# Side-chain changes in a minibinder against a Bacillales octanoyltransferase

The binder covers a surface of the Bacillales octanoyltransferase formed by helices and their adjoining loops. Leucine, phenylalanine, methionine and isoleucine side chains make a nonpolar patch there, bordered by polar and charged residues.

Target sequence: MFAVERLGKVPYMETWDKQKELVKQIDQGLIPNQLLLLEHPHTITMGRGSHVENLLFSKEQYEQQGIRVVEIDRGGDVTYHGPGQLVGYPIFFLGEGNYDAHSYLRSLEEVLIRTLKHWGIEAGRKEPYTGAWVGDVKIAAIGVKFNRGRTRRGYITSHGFALNVNTDLRYFNMIIPCGIQEYGVTSMEKLLGQKVDLNEVMDQVVKSFQDVFGWDLVKN

Starting minibinder, 68 residues: MTAEEISKEYQKTFLKVFAMFKNDFEKYTKEQQRIIQSLARKIKKEKDPKKKLELMQLLYGLFIYFLQ

Here is the predicted structure of the unmutated complex.
């Protein structure tokens, strides 16, 4: 079972603080699993093991241009979030022995692939990279953290995925994401030739989570 | 040039370079893209303000040269 919250466009740090609180509440058994769906203002995030050389400019230079730079604790390297990109944060309890990091990442990829199929976009996987790919170009990024339960035996997930719906892809030109320098990025808008209703994409994402995880949606 | 003049010229040139990365990057070949990205990283590592300015000016010049 999981509940869904749609947050609109929210600063990165505010939603990171929210995730940390949800992790604690889920660990304590106080609330069901949570799926946050949202957008961010222009933000570059640097995950665990990020290489500074994958940023082309200083933090100060990016911020002068209205792009916040944040160091965070998810897996993966540098990425970009901005208006038109659907960000999903599944804050899920995974019981001891039920999931490993690989299996969970594959499940998130499957959610994205099924979602995109609703618009006739045939996405897939590209070894050894995570994310959703249309041929050789990336349409969605995945980066997660597994938080060990302090009260419950298992892990609570944080961070998640970023799906390029109507994203201004030019912002990716100013970073070098690990492993995709030779490959491009794309969006639903670019592939379909028109903007896509983000709310409809969120609706399909929720349905895909229900199908892939086999969980019921908690009603308001 | 004074330190203040170097800083002002660097910022002016940086704004041009930033706009070219954002708006024109996709017009360059993959090899040209690698060259301008590599130079941008070198500029970021440079500590000497005068050398840093010279490299930024070179980078702006490469963007222009590659479009010809």
């Amino acid at each position: 079972m999981f509940a869904v919250e749609r947050l609109g466009k929210v600063p990165y740090m505010e939603t990171w603080d929210k995730q940390k609180e949800l992790v604690k509440q889920i660990d304590q058994g106080l609330i069901p699993n949570q799926l946050l769906l949202l957008e961010h203002p222009h933000t570059i995030t640097m995950g665990r093991g990020s290489h500074v050389e994958n940023l082309l400019f200083s933090k100060e230079q990016y911020e002068q241009q209205g792009i916040r730079v944040v160091e965070i604790d998810r897996g993966g390297d540098v990425t970009y979030h901005g208006p038109g990109q659907l960000v999903g944060y599944p804050i899920f309890f995974l019981g001891e022995g039920n999931y490993d990091a690989h299996s969970y990442l594959r499940s998130l990829e499957e959610v994205l692939i099924r979602t995109l199929k609703h618009w006739g976009i045939e996405a897939g996987r590209k070894e050894p990279y995570t994310g959703a790919w249309v041929g050789d170009v990336k349409i969605a990024a995945i980066g997660v953290k597994f938080n060990r339960g302090r009260t419950r035996r298992g892990y609570i997930t944080s961070h998640g995925f970023a799906l390029n719906v109507n994203t201004d892809l030019r912002y990716f030109n100013m970073i070098i994401p690990c492993g995709i320098q030779e490959y491009g990025v794309t969006s639903m808008e670019k592939l379909l030739g028109q903007k896509v209703d983000l709310n409809e994409v969120m609706d399909q994402v929720v349905k895909s989570f229900q199908d892939v995880f086999g969980w019921d949606l908690v009603k308001n | 040039m004074t330190a203040e003049e170097i800083s002002k010229e660097y910022q002016k040139t940086f704004l041009k370079v930033f706009a070219m990365f954002k708006n024109d990057f996709e017009k360059y070949t993959k090899e040209q893209q690698r060259i301008i990205q590599s130079l941008a990283r070198k500029i970021k590592k440079e500590k000497d303000p005068k050398k840093k300015l010279e490299l930024m000016q070179l980078l702006y010049g490469l963007f222009i040269y590659f479009l010809q």

All structures and binding effects described here are computed, not measured, and may be mistaken.

On binder helix 1, F14, F18 and F21 rest against target F57, Y10 and Q11 hydrogen-bond to target Q61 and Q64, and K22 and N23 meet target R170. Binder helix 2 contributes Q37, A40, R41 and K44, around target residues 52 to 57 and I176. Each design is compared with the baseline, the best design up to that point.

Design 1. Applied to the starting binder, Q37->Y is predicted to be binding-neutral. This helix 2 position still lies against target L56 and I176, and trades a hydrogen bond to target Q181 for one to the backbone of target N173. The exchange appears roughly even, and Q37 stays.

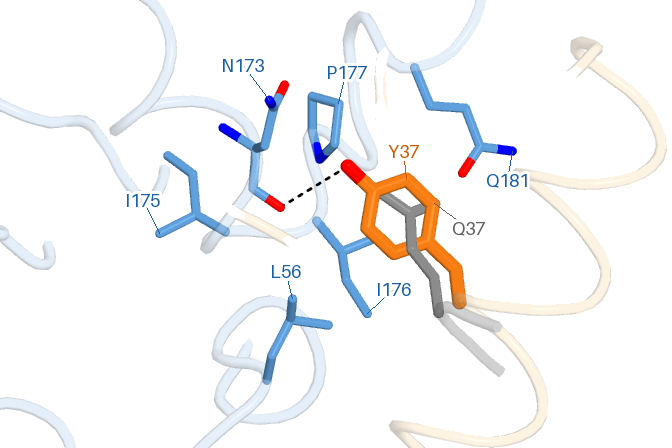
Q37->Y, with the old side chain in gray, the new one in orange, and target residues including L56, N173, I176 and Q181 in blue. Dashes in these pictures mark polar contacts in a single prediction; some don't hold up in repeat predictions, and the text doesn't count them.

Design 2. F14->Y gives stronger predicted binding than the baseline. The helix 1 ring remains against target F57 and Q61 and adds a hydrogen bond to the Q61 backbone, while binder V17 gains contact with target F57. The hydroxyl may supply an anchor without sacrificing aromatic packing. The change is carried forward.

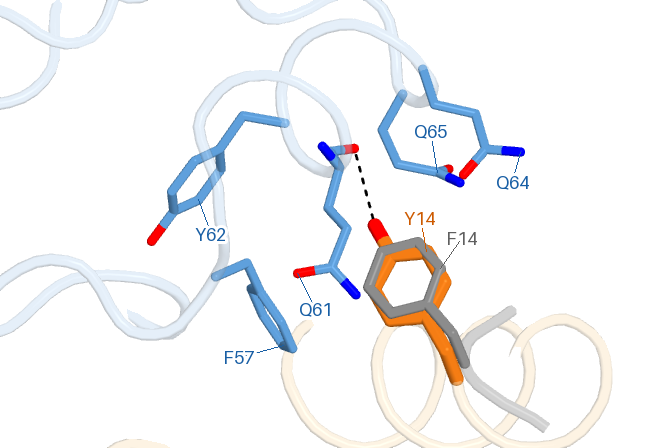
F14->Y beside target F57, Q61 and Q65.

Design 3. Y10->L + F21->W + Q37->H counts as a large predicted loss for binding. No reliable bound arrangement emerges. In the baseline, Y10 hydrogen-bonds to target Q61, F21 sits on target L56 and F57, and Q37 meets target L56 and I176. Leucine cannot make that bond and tryptophan may be too bulky, but no single change can be blamed. The baseline stands.

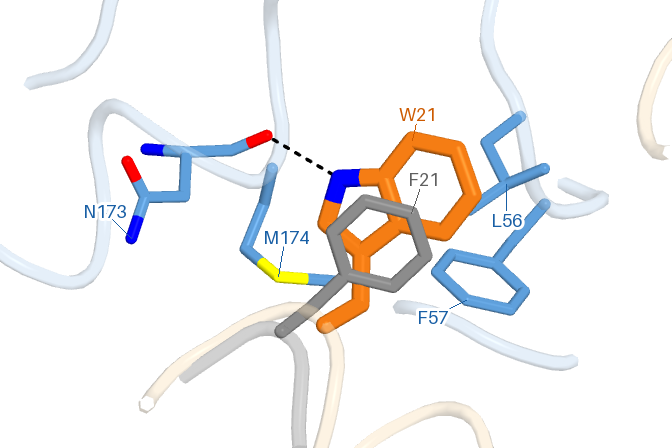
F21->W with target L56, F57, N173 and M174.

Design 4. Relative to the baseline, K22->L makes the modelled interaction stronger. The helix 1 lysine lies against target R170, Y171 and M174, bringing its positive charge close to that of R170. Leucine keeps this packing, though hydrogen bonds to target Y171 and N173 disappear. Relief of the repulsion probably outweighs their loss, and L22 is kept.

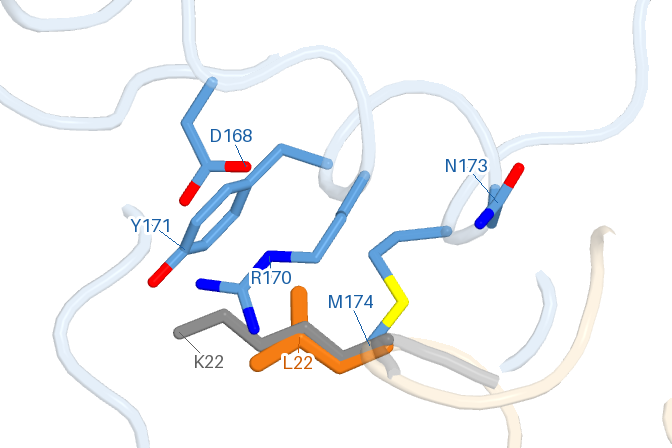
K22->L among target R170, Y171, N173 and M174.

Design 5. Introduced into this binder, Q37->E is a major setback for predicted binding. Glutamate keeps contact with target I176 but leaves target L56, and binder Y10 loses its bond to target Q61. Since tyrosine is tolerated here, the likely difficulty is a negative charge beside nonpolar side chains. The change is dropped.

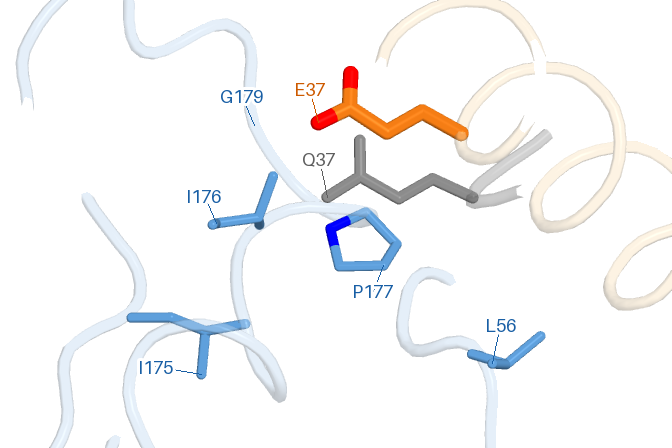
Q37->E near target L56, I175 and I176.

Design 6. With Q11->N + L39->V + L67->R, predicted affinity goes down. Asparagine preserves the hydrogen bond to target Q64, and positions 39 (helix 2) and 67 (helix 3) have no lasting target contact before or after. Binder A40 loses touch with target L56, but the contacts do not identify a responsible change. None is kept.

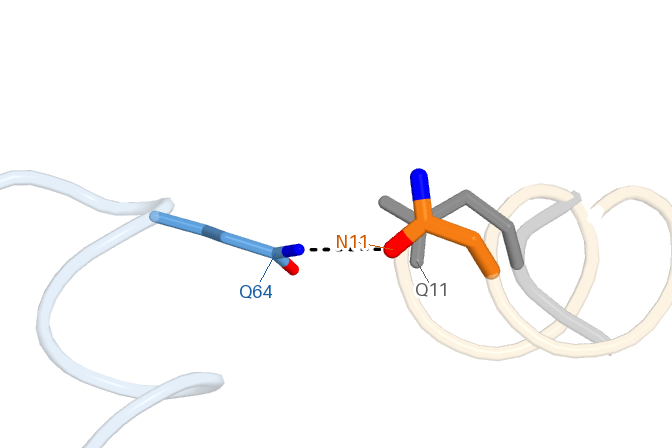
Q11->N with target Q64.

Design 7. Applied to the baseline, F18->L strongly disfavors binding in the prediction. From helix 1, F18 touches target F57, Q65, I67 and M174, bridging the two stretches of chain that form the site. The leucine variant cannot be placed with confidence, suggesting that a smaller aliphatic group cannot span this patch. F18 is retained.

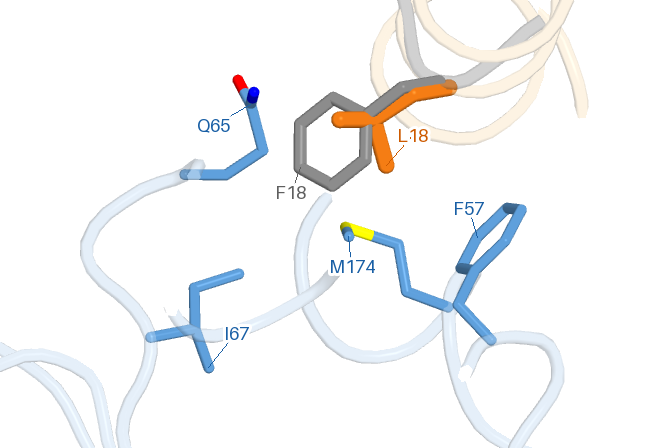
F18->L amid target F57, Q65, I67 and M174.

Design 8. E26->S yields far weaker computed binding than the baseline. Either side chain, on helix 1, only grazes target N173. On helix 2, Q37, A40 and R41 lose packing against target I176, L56 and E53, respectively. The effect may be indirect, as the local contacts do not explain its size. E26 stays.

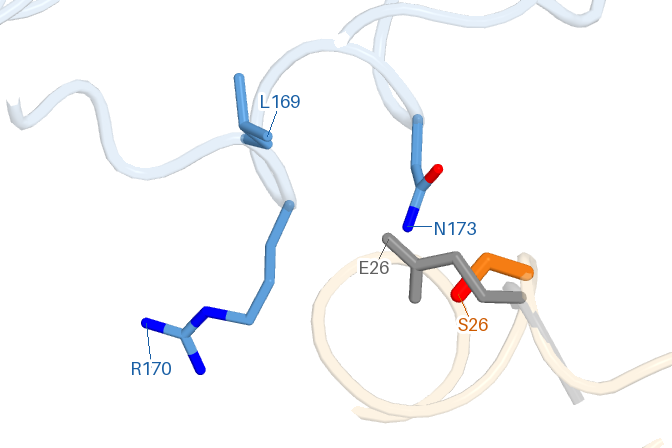
E26->S near target L169, R170 and N173.

Design 9. R34->K rates as neutral for predicted binding. The helix 2 arginine has no persistent target contact, and lysine merely brushes target E182. A swap that preserves charge at the rim plausibly alters little. The baseline is unchanged.

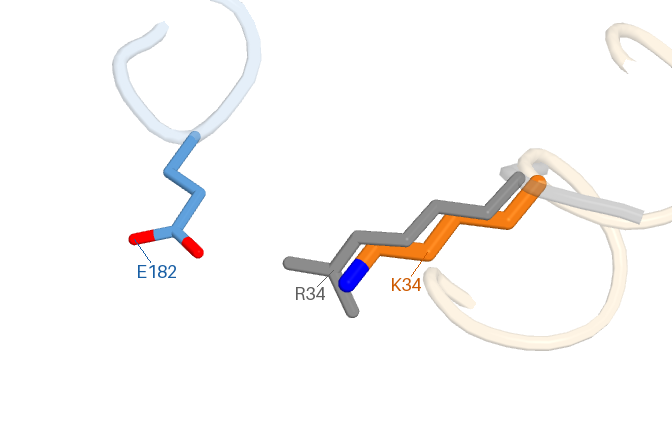
R34->K with target E182.

Design 10. Relative to the baseline, R41->N makes the predicted interaction much weaker. Arginine extends from helix 2 to lie along target E53 and I176, whereas asparagine makes no lasting contact, presumably because it is too short. Binder F21 and Q37 also lose contact with target M174 and L56, respectively. R41 is retained.

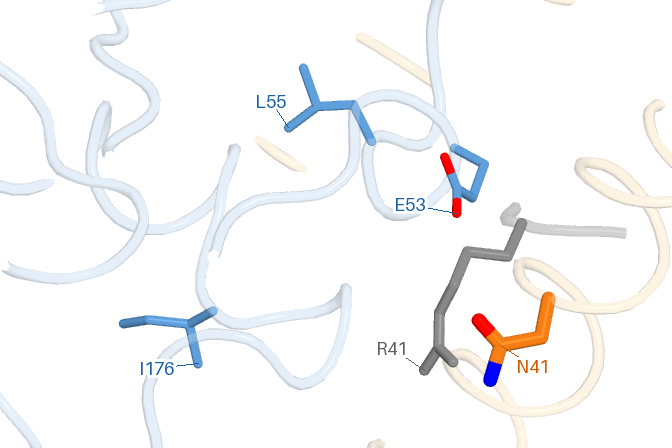
R41->N beside target E53, L55 and I176.

Design 11. Introduced together, F25->Q + Q37->M + A40->Y are a severe setback for modelled binding. In the baseline, F25 rests on target N173, and Q37 and A40 both meet target L56. Tyrosine might overcrowd the space that alanine occupies, but the variant has no dependable bound structure and the changes are not separated. All are discarded.

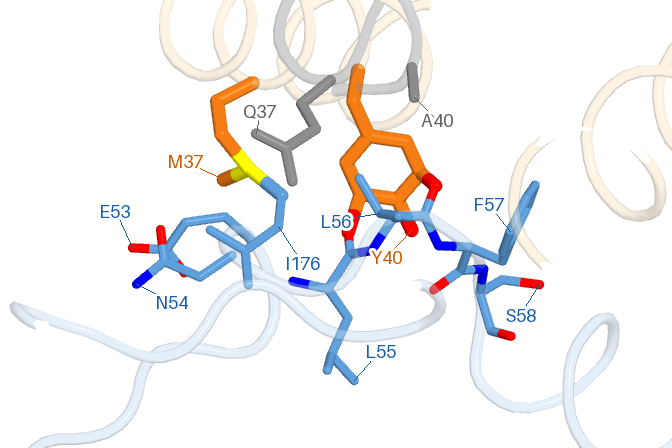
Q37->M + A40->Y with target residues including L55, L56, F57 and I176.

Design 12. With Q11->V + V17->T + R41->A, expected affinity falls sharply. Valine cannot form the side-chain bond to target Q64, threonine adds polarity beside target F57, and alanine lacks arginine's reach toward target E53 and I176. The binder's placement is uncertain. The result agrees with design 10 without isolating position 41, and the baseline stands.

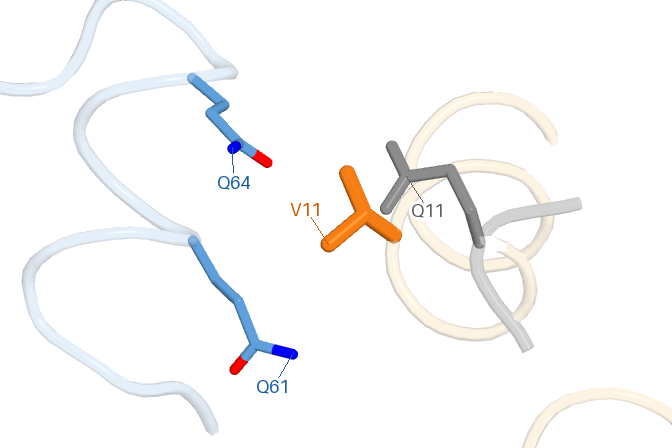
Q11->V near target Q61 and Q64.

Design 13. Applied to the baseline, F21->M + F25->I + K44->E is predicted to disfavor binding. M21 still touches target L56 and M174 but loses target F57 and the backbone hydrogen bond to target N173, against which I25 still packs. E44 bonds to the backbone of target S58 instead of V52 and L55. The losses at binder positions 21 and 44 could each contribute, and the set is dropped.

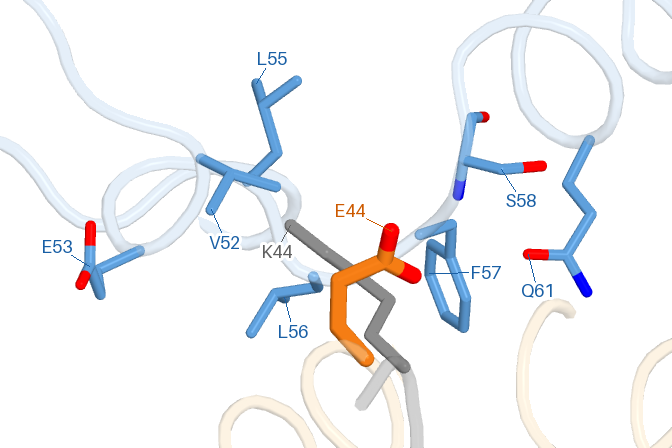
K44->E among target V52, L55, F57 and S58.

Design 14. Y14->F + K42->E + I43->T gives stronger computed binding than the baseline. The restored phenylalanine gives up the bond to the target Q61 backbone and touches target Q65 as well as F57 and Q61. Positions 42 and 43, on helix 2, have no stable target contact in either form. Because tyrosine is preferred in design 2, the helix 2 changes may help indirectly, though neither is tested alone. All three are carried forward.

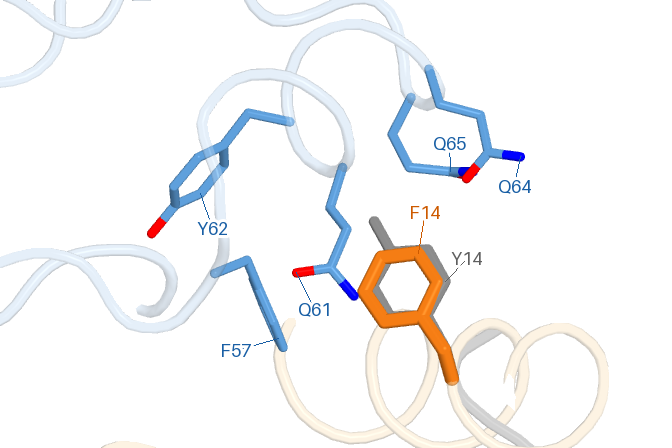
Y14->F beside target F57, Q61 and Q65.

Design 15. F14->T amounts to a heavy predicted loss for binding. Threonine still touches target F57 and Q61 but not Q65, and binder Y10, Q11 and F21 lose their hydrogen bonds to the target. An aromatic ring here may be needed to seat helix 1. F14 stays.

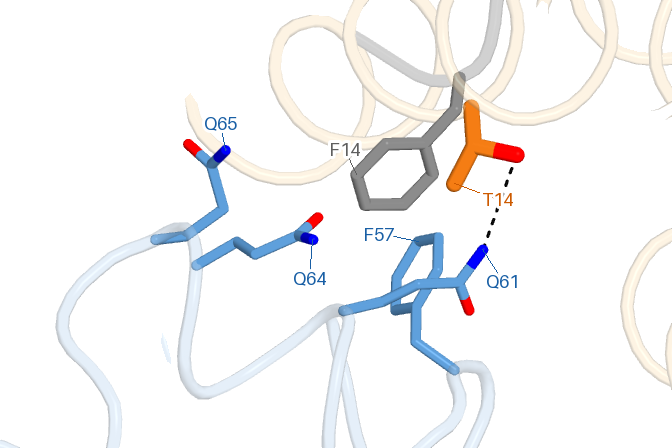
F14->T with target F57, Q61, Q64 and Q65.

Design 16. Relative to the baseline, L22->M + R34->E + R41->P makes the computed interaction far weaker. The variant has no trustworthy placement. Baseline L22 lies against target R170, Y171 and M174, R34 makes no regular contact, and R41 touches target I176 and bonds to the target E53 backbone. Proline removes that long side chain and may distort helix 2, although its share of the loss is unknown. None is kept.

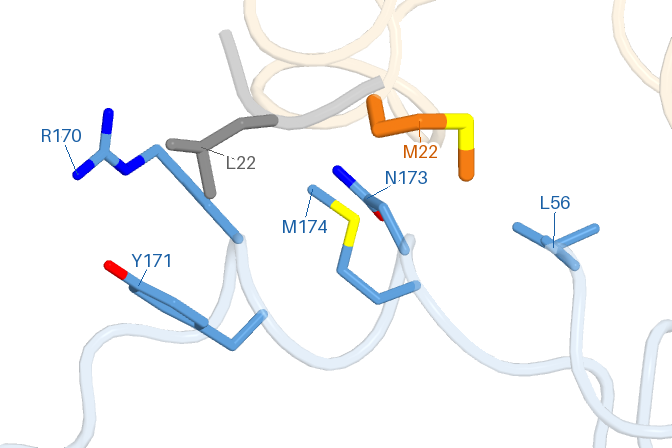
L22->M, laid onto the earlier design's pose, with target R170, Y171 and M174.

Design 17. Introduced into this binder, K12->E + K50->Q + F63->Q improves predicted binding. Position 12 on helix 1 and positions 50 and 63 on helix 3 make no sustained target contact before or after, so contacts do not explain the gain. A shift toward negative net charge or an effect on the fold is possible. The changes are kept.

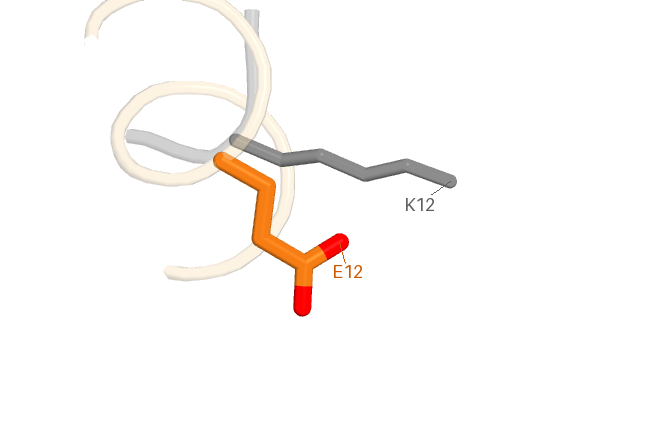
K12->E, with no target residue close enough to be drawn.

Design 17 is the best overall, with far better predicted binding than the start. It carries K12->E + K22->L + K42->E + I43->T + K50->Q + F63->Q, and its interface is modelled with confidence.

Final sequence: MTAEEISKEYQETFLKVFAMFLNDFEKYTKEQQRIIQSLARETKKEKDPQKKLELMQLLYGLQIYFLQ

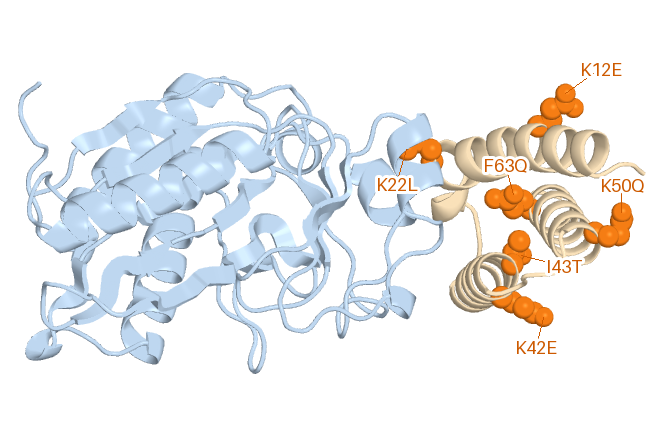
The whole final complex, with the target in pale blue, the binder in pale orange, and side chains that differ from the start as orange spheres.

The predictions favor an aromatic face on binder helix 1 over target L56, F57 and M174: phenylalanine or tyrosine at 14, phenylalanine at 18 and, on evidence from combined changes only, phenylalanine at 21. Beside target R170, they prefer leucine to lysine at binder position 22. Binder Y10, Q11 and N23 provide flanking hydrogen bonds, though none is tested alone. On helix 2, they favor uncharged glutamine or tyrosine at 37 and the long arginine at 41. The best design also keeps the small A40 against target L56, and K44 bonded to the target backbone.

The predictions argue against smaller, nonaromatic residues at binder positions 14 and 18, a positive charge at 22, a negative charge at 37 and a short side chain at 41. Serine in place of E26 is also disfavored, so even positions with little target contact cannot be assumed free to change.